The target is a YCII-related domain-containing protein from Fundidesulfovibrio: MQADQTYLMLFEPNRPDFLQTMTDEERSVMTAHGAHCRELAAQGRVVLLGVCTDGAYGVLVFRAQSPEESRAFFEADPAVRAGIVTPRLHPFQVAMP

The starting binder is a nanobody, numbered sequentially along its chain: EVQLVESGGGLVQPGGSLRLSCAASGRTSSIDNMAWFRQAPGQEREFVAGILSVGDFELYADSVRGRFTNSRDNSKNTLYLQMNSLRAEDTAVYYCAAVPRGKGKNVIEASSFHYWGQGTLVTVSS

The predicted pose of the binder on its target:
């Protein structure tokens, strides 16, 4: 049995003025994205969820049991599936809390 | 045009609780983010808590995380702030603020918020 590993997921909007120009359809996708993140938090998997206050990135640091599981969470995210963010997924180690 | 009206402030002992409300009226469909700020005498307004239109994520200043909970009732166009475990340093005028669609550049800087209420005083004192 492997201990859970930590992963960093970045959500970069596909355009620099996304927060200012979000359509109603994009807002609905982001609402679903938020629900997805809250479900991971309810499972105890979220180490940190945050946003750059200037809109540059959303950031999720989360636990998964394997690289395959981490990719499954990554690919299931509604904002990723709708193509409105450019996501990045990396293994990660917390240096300070 | 949007009007914001806060209520629920008052005097409370340390360790007590208060619940603030902010009722929004007017062209409320044109509002994006909503937030609570506070200002103590001689201080700048500081961000307390907010709800982002992107993802409906709840944000909190570090000084209030775990003690304050904000929530939004879209059917009533009302933002709430539940304040628990109140401390003397929470004494301030609390303001509700909102950003019009398309205008926000920073989600926690007061200069990015266009609409403001008149404020409600919270005093935490023995």
């Amino acid at each position: 049995m492997q201990a859970d590993q930590t992963y960093l997921m970045l959500f970069e909007p596909n355009r620099p003025d996304f927060l200012q120009t979000m359509t109603d359809e994009e807002r609905s996708v982001m609402t679903a994205h938020g629900a997805h993140c809250r479900e991971l938090a309810a499972q105890g998997r979220v180490v940190l969820l945050g946003v750059c206050t200037d809109g540059a990135y959303g950031v999720l640091v989360f636990r998964a049991q394997s690289p395959e599981e981490s990719r499954a969470f990554f690919e299931a995210d509604p904002a990723v599936r709708a193509g409105i963010v450019t996501p990045r997924l990396h293994p990660f180690q917390v240096a300070m809390p | 045009e949007v009007q914001l009206v806060e209520s629920g402030g008052g005097l409370v002992q340390p360790g007590g609780s208060l619940r603030l409300s902010c009722a929004a009226s007017g062209r409320t469909s044109s509002i994006d983010n909503m937030a609570w700020f506070r200002q103590a005498p001689g201080q700048e307004r500081e961000f307390v808590a907010g709800i982002l239109s992107v993802g409906d994520f709840e944000l909190y200043a570090d000084s209030v995380r775990g003690r304050f909970t904000n929530s939004r009732d879209n059917s009533k166009n009302t933002l709430y702030l539940q304040m628990n475990s109140l401390r003397a340093e929470d004494t301030a005028v609390y303001y509700c603020a909102a950003v019009p669609r398309g205008k926000g550049k920073n989600v926690i800087e007061a200069s990015s918020f266009h609409y403001w209420g008149q404020g409600t005083l919270v005093t935490v004192s023995s």

Every structure and binding outcome here is a computer prediction, not a measurement.

## Tryptophan at 57

The binder's Phe57, in CDR2, rests against the target's His33, Gly34, Cys37 and Leu49. Is p.Phe57Trp likely to make the binder stickier?

No, likely less sticky. Trp57 keeps only the Leu49 packing, although neighboring Asp56 gains a backbone hydrogen bond to target Arg38. The larger ring probably fits poorly between helix and strand. The starting design remains the parent, the one each variant builds on until something beats it.

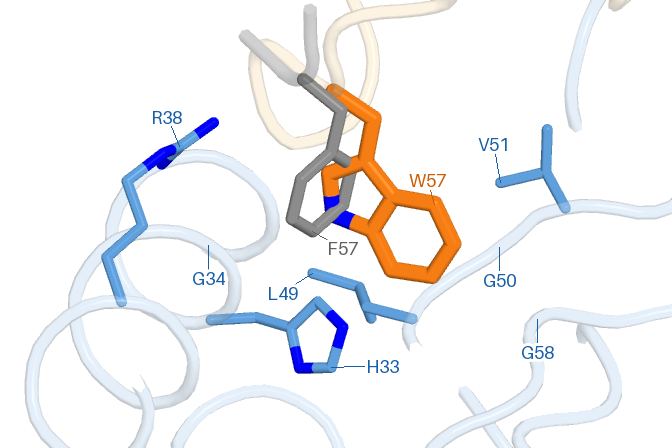
The p.Phe57Trp edit, with the old side chain gray, the new one orange, and target residues including His33, Gly34 and Leu49 blue. The close-ups each come from a single predicted structure, whose polar contacts are dashed; the discussion ignores those that don't recur across predictions.

## Arginine at 59, tyrosine at 101

Binder Leu59 touches target Val51, while Arg101 in CDR3 forms a salt bridge with target Asp24 and lies against Arg27. Is binding worse or better with p.Leu59Arg and p.Arg101Tyr?

Far worse, by prediction, and no reliable pose emerges. Losing either the hydrophobic contact or the charge pair could be responsible.

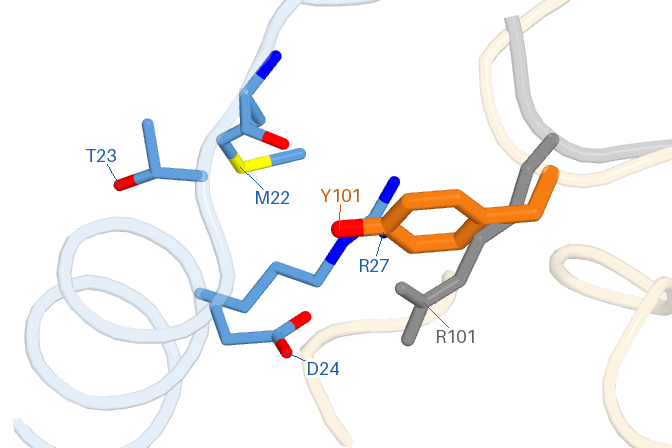
The p.Arg101Tyr edit, overlaid on the parent's pose near target Asp24 and Arg27.

## Asparagine at 56

Binder Asp56 only grazes the target's Thr31 and Arg38. Does the p.Asp56Asn variant outperform the parent at binding?

No, they are predicted to perform alike. Asn56 grazes the same residues, so the negative charge seems to contribute little here.

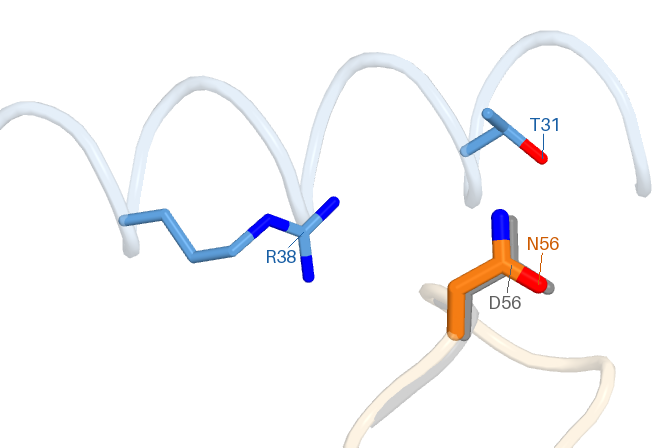
The p.Asp56Asn edit beside target Thr31 and Arg38.

## Glutamine at 101

Binder Arg101 pairs with target Asp24 but also sits against the like-charged Arg27. Is p.Arg101Gln likely to make the binder stickier?

No, likely less sticky. Gln101 loses the salt bridge and hardly reaches Arg27. Arginine's attraction and packing apparently outweigh any repulsion.

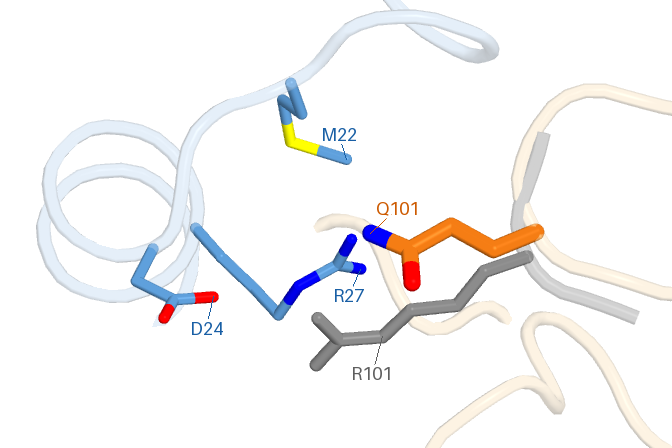
The p.Arg101Gln edit with target Met22, Asp24 and Arg27.

## Tyrosine at 108

In the binder's CDR3, Ile108 leans on Thr53 in a target loop. Is binding worse or better with p.Ile108Tyr?

Predicted binding is far worse. The variant cannot be placed reliably, leaving no contacts to inspect, but the ring may be too bulky for this spot.

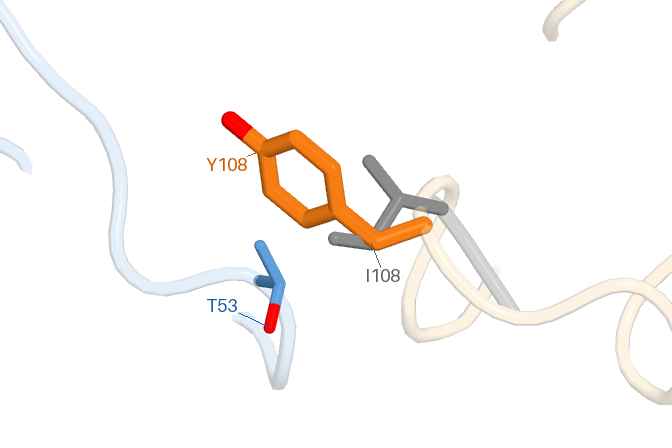
The p.Ile108Tyr edit, overlaid on the parent's pose beside target Thr53.

## Tyrosine at 106

Binder Asn106 packs against target Thr53 and hydrogen-bonds to it. Does the p.Asn106Tyr variant outperform the parent?

No, their computed binding is similar. Tyr106 gives up the hydrogen bond and spreads over target Leu19, Val51, Thr53 and Gly55. Meanwhile, binder Leu52 and Leu59 leave Val51, and binder Ser53 loses its hydrogen bond to target Arg27. The gains and losses plausibly cancel.

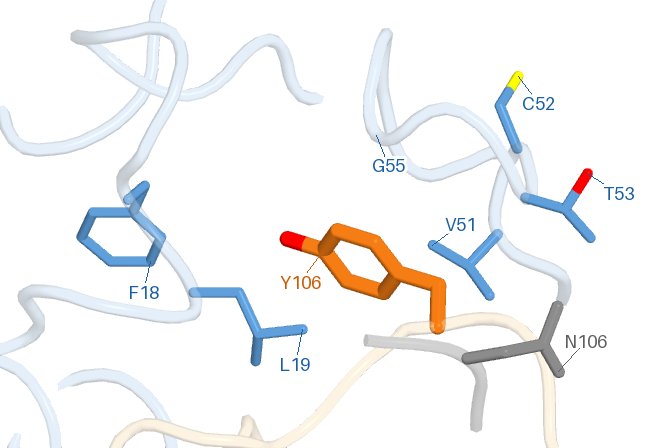
The p.Asn106Tyr edit near target Leu19, Val51 and Thr53, with the parent overlaid on the new pose.

## Phenylalanine at 104

Binder Gly104 makes a backbone hydrogen bond to target Gln20. Is p.Gly104Phe likely to make the binder stickier?

No, binding is expected to stay about the same. Phe104 keeps that bond and adds packing against target Leu19, which evidently brings little net benefit.

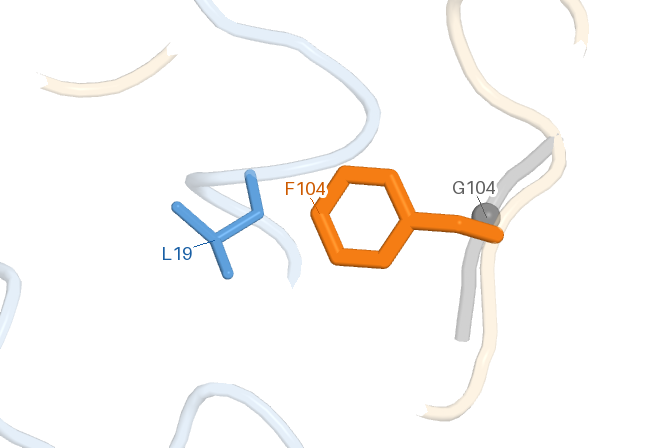
The p.Gly104Phe edit beside target Leu19.

## Threonine at 104

The parent still has Gly104, with its backbone bond to target Gln20. Is binding worse or better with p.Gly104Thr?

Better, by prediction, and this variant becomes the parent. Thr104 keeps the same bond, while binder Val54 loses its packing against target Leu19. The contacts don't explain the gain, though a beta-branched residue, whose side chain forks next to the backbone, might steady the loop.

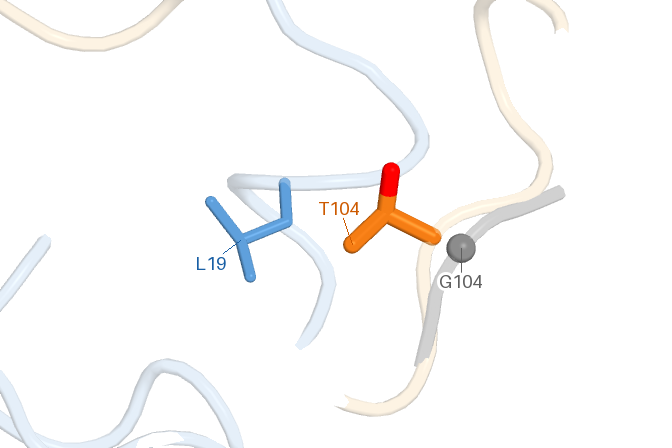
The p.Gly104Thr edit beside target Leu19.

## Valine at 55

In CDR2, binder Gly55 hydrogen-bonds through its backbone to target Arg38. Does the p.Gly55Val variant outperform the parent?

Yes, it is predicted to, and the edit carries forward. Val55 keeps the bond and adds packing against Met30 on a target helix. Binder Val54 gains contact with target Arg27 and a backbone hydrogen bond to Thr31, and binder Asp56 settles against Arg38.

In exchange, binder Ser53 loses its bond to Arg27, and Phe57 leaves target His33. The small hydrophobic side chain seems to help seat the whole loop better.

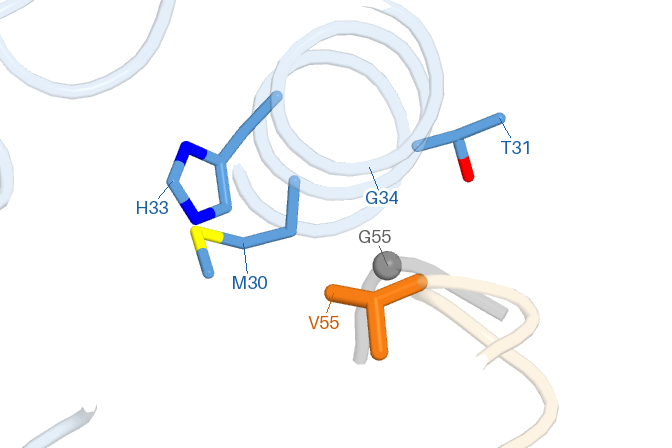
The p.Gly55Val edit with target Met30, Thr31, His33 and Gly34.

## Isoleucine at 57

Binder Phe57 now lies against target Gly34, Cys37, Leu49 and Val51. Is p.Phe57Ile likely to make the binder stickier?

No, likely less sticky. Ile57 holds on to Leu49 alone. It is hydrophobic too, but probably lacks the flat shape and reach to span helix and strand.

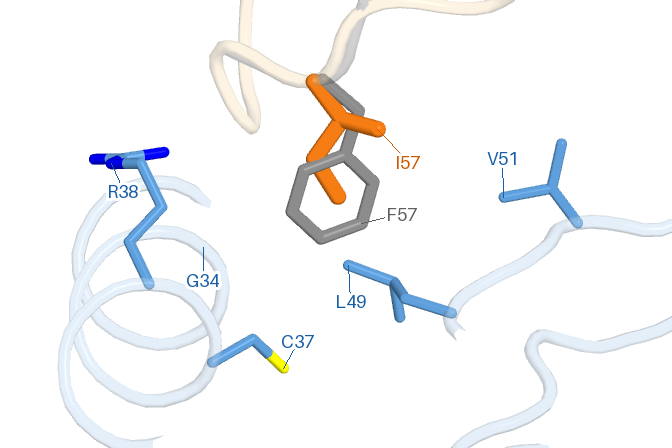
The p.Phe57Ile edit among target Gly34, Cys37, Leu49 and Val51.

## Arginine at 105, aspartate at 114

Binder Lys105 brushes target Gln20, Thr53 and Asp54, while His114, also in CDR3, has no lasting target contact. Is binding worse or better with p.Lys105Arg and p.His114Asp?

Far worse in the prediction, with no dependable pose. Such slight original contacts don't explain the drop. Either edit, or both, might disturb the shape of CDR3.

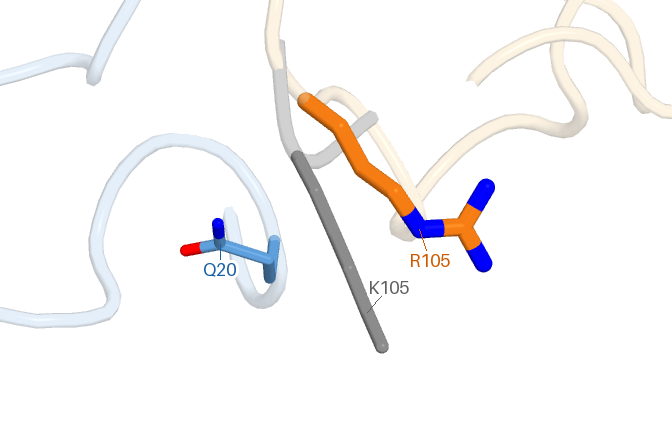
The p.Lys105Arg edit beside target Gln20.

## Valine at 102

Binder Gly102 just skims target Leu19 and Gln20. Does the p.Gly102Val variant outperform the parent?

No, it is predicted to underperform. Val102 skims only Gln20, a change too small to explain much. The loop may need a backbone shape that glycine adopts more easily.

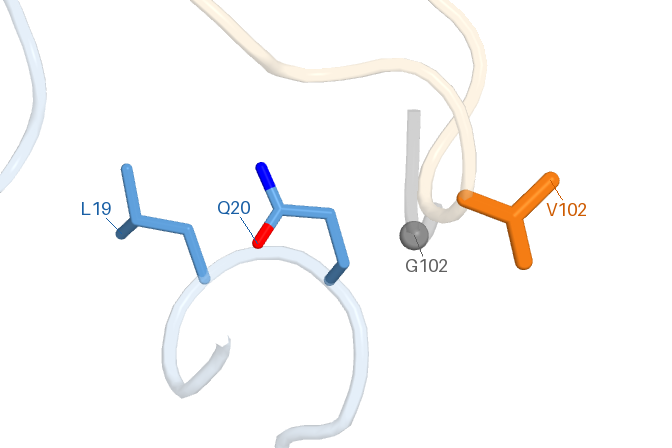
The p.Gly102Val edit near target Leu19 and Gln20.

## Isoleucine at 54

Binder Val54 nestles against target Arg27 and Met30, with a backbone hydrogen bond to Thr31. Is p.Val54Ile likely to make the binder stickier?

No, likely far less sticky. Ile54 trades Met30 for target Met22. Binder Val55 picks up target Gly34, but Asp56 loses its packing and salt bridge with target Arg38. One extra carbon may be enough to shift a snugly fitted loop.

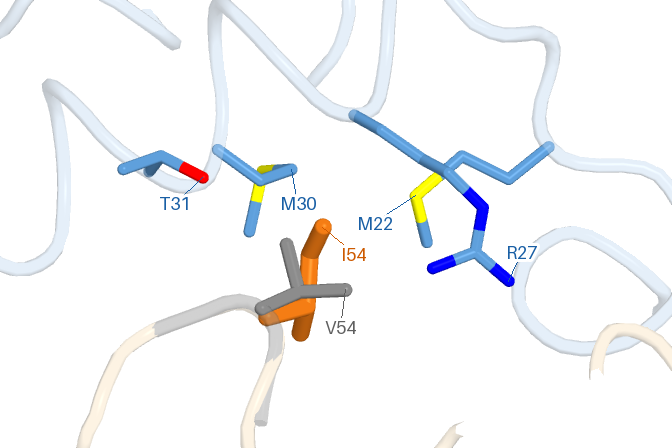
The p.Val54Ile edit with target Met22, Arg27, Met30 and Thr31.

## Tyrosine at 57

The parent's Phe57 still spans target Gly34, Cys37, Leu49 and Val51. Is binding worse or better with p.Phe57Tyr?

Modelled binding is far worse. Tyr57 touches target Arg38 in place of Cys37, and binder Leu52, Val54 and Val55 lose their packing against target Val51, Arg27 and Met30, respectively. New contacts from binder Asn106 to target Val51 and the Cys52 backbone don't compensate. The hydroxyl probably suits this largely nonpolar patch poorly and displaces CDR2.

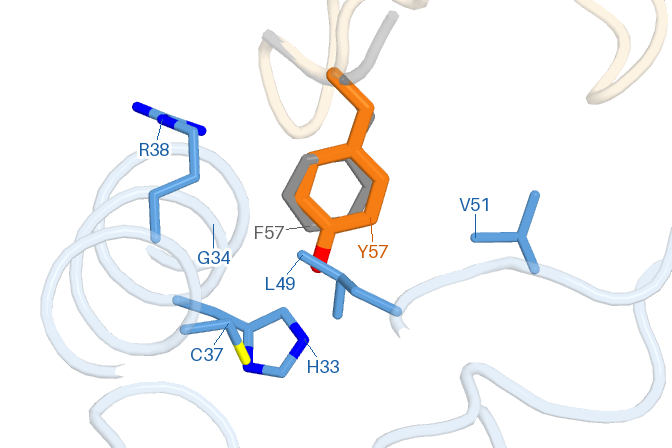
The p.Phe57Tyr edit among target Gly34, Cys37, Arg38, Leu49 and Val51.

## Lysine at 56, histidine at 105

Binder Asp56 meets target Arg38 through packing, a salt bridge and a backbone hydrogen bond. Binder Lys105 brushes target Gln20, Thr53 and Asp54. Does the variant with p.Asp56Lys and p.Lys105His outperform the parent?

Yes, its predicted binding is better, and both edits carry forward. Lys56 keeps only the backbone bond, while His105 packs against Gln20 and hydrogen-bonds to it. Those new contacts could help, but neither edit can take the credit alone. The salt bridge appears dispensable in this combination.

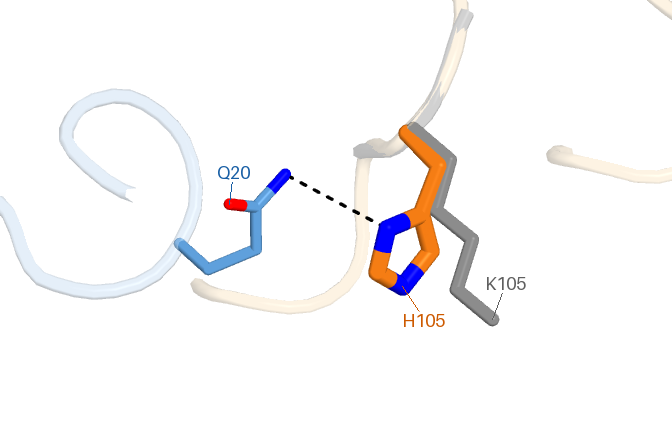
The p.Lys105His edit beside target Gln20.

## Leucine at 31, lysine at 105

Binder Ile31, in CDR1, has no persistent target contact, while His105 engages target Gln20. Are p.Ile31Leu and p.His105Lys likely to make the binder stickier?

No, likely unchanged, so the parent stays. Leu31 makes no steady contact either, and Lys105 returns to its glancing ones. This hints that Lys56 matters more than His105 in the previous gain, though Leu31 could be masking a loss.

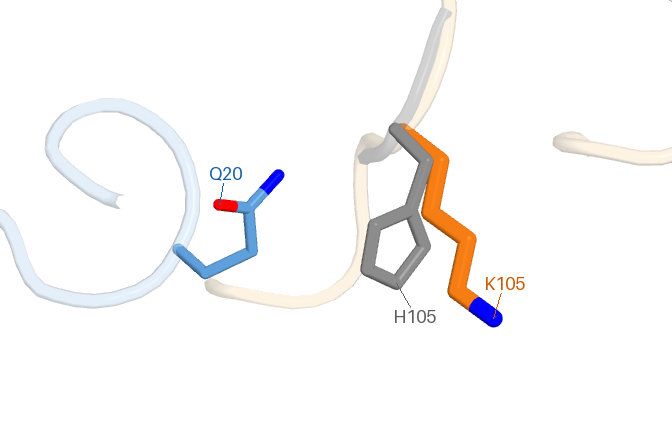
The p.His105Lys edit beside target Gln20.

## Serine at 107

Binder Val107 rests against target Thr53, and their backbones share a hydrogen bond. Is binding worse or better with p.Val107Ser?

Neither; it is predicted to be about the same, and the edit is not kept. Ser107 retains the backbone bond without the packing. Binder Asn106 swaps its Thr53 hydrogen bond for one to the target's Cys52 backbone and gains contact with Val51. The backbone pairing may matter more than the side chain at 107.

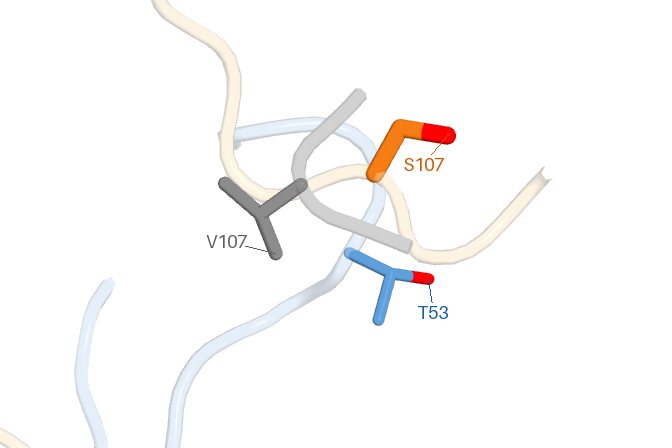
The p.Val107Ser edit beside target Thr53.

## What this target wants

The best design carries p.Gly55Val, p.Asp56Lys, p.Gly104Thr and p.Lys105His, and is predicted to bind far better than the start: EVQLVESGGGLVQPGGSLRLSCAASGRTSSIDNMAWFRQAPGQEREFVAGILSVVKFELYADSVRGRFTNSRDNSKNTLYLQMNSLRAEDTAVYYCAAVPRGKTHNVIEASSFHYWGQGTLVTVSS

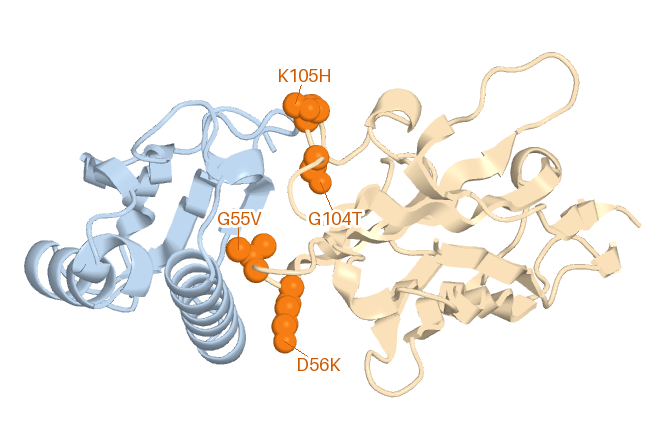
The final complex, with the target pale blue, the binder pale orange, and side chains that differ from the start as orange spheres.

The predictions favor a closely fitted, hydrophobic CDR2. That means valines at 54 and 55 against target Met30, and Phe57 reaching from the helix at Gly34 and Cys37 to the strand at Leu49 and Val51. Binder Leu52 and Leu59 also cover Val51. Position 56 keeps a backbone bond to target Arg38 and need not be acidic.

Around this patch, they favor binder Arg101 paired with target Asp24, and threonine at 104 near Gln20. Binder Asp32 retains its salt bridge to target Arg27, though no variant tests it. Binder residues 106 to 108 hold target Thr53, with some freedom in the side chains at 106 and 107.

The predictions argue against tryptophan, isoleucine or tyrosine at binder position 57, isoleucine at 54, glutamine at 101, valine at 102 and tyrosine at 108. They also disfavor p.Leu59Arg with p.Arg101Tyr, and p.Lys105Arg with p.His114Asp. Where the fit is already close, even a conservative edit can be expected to cost a great deal.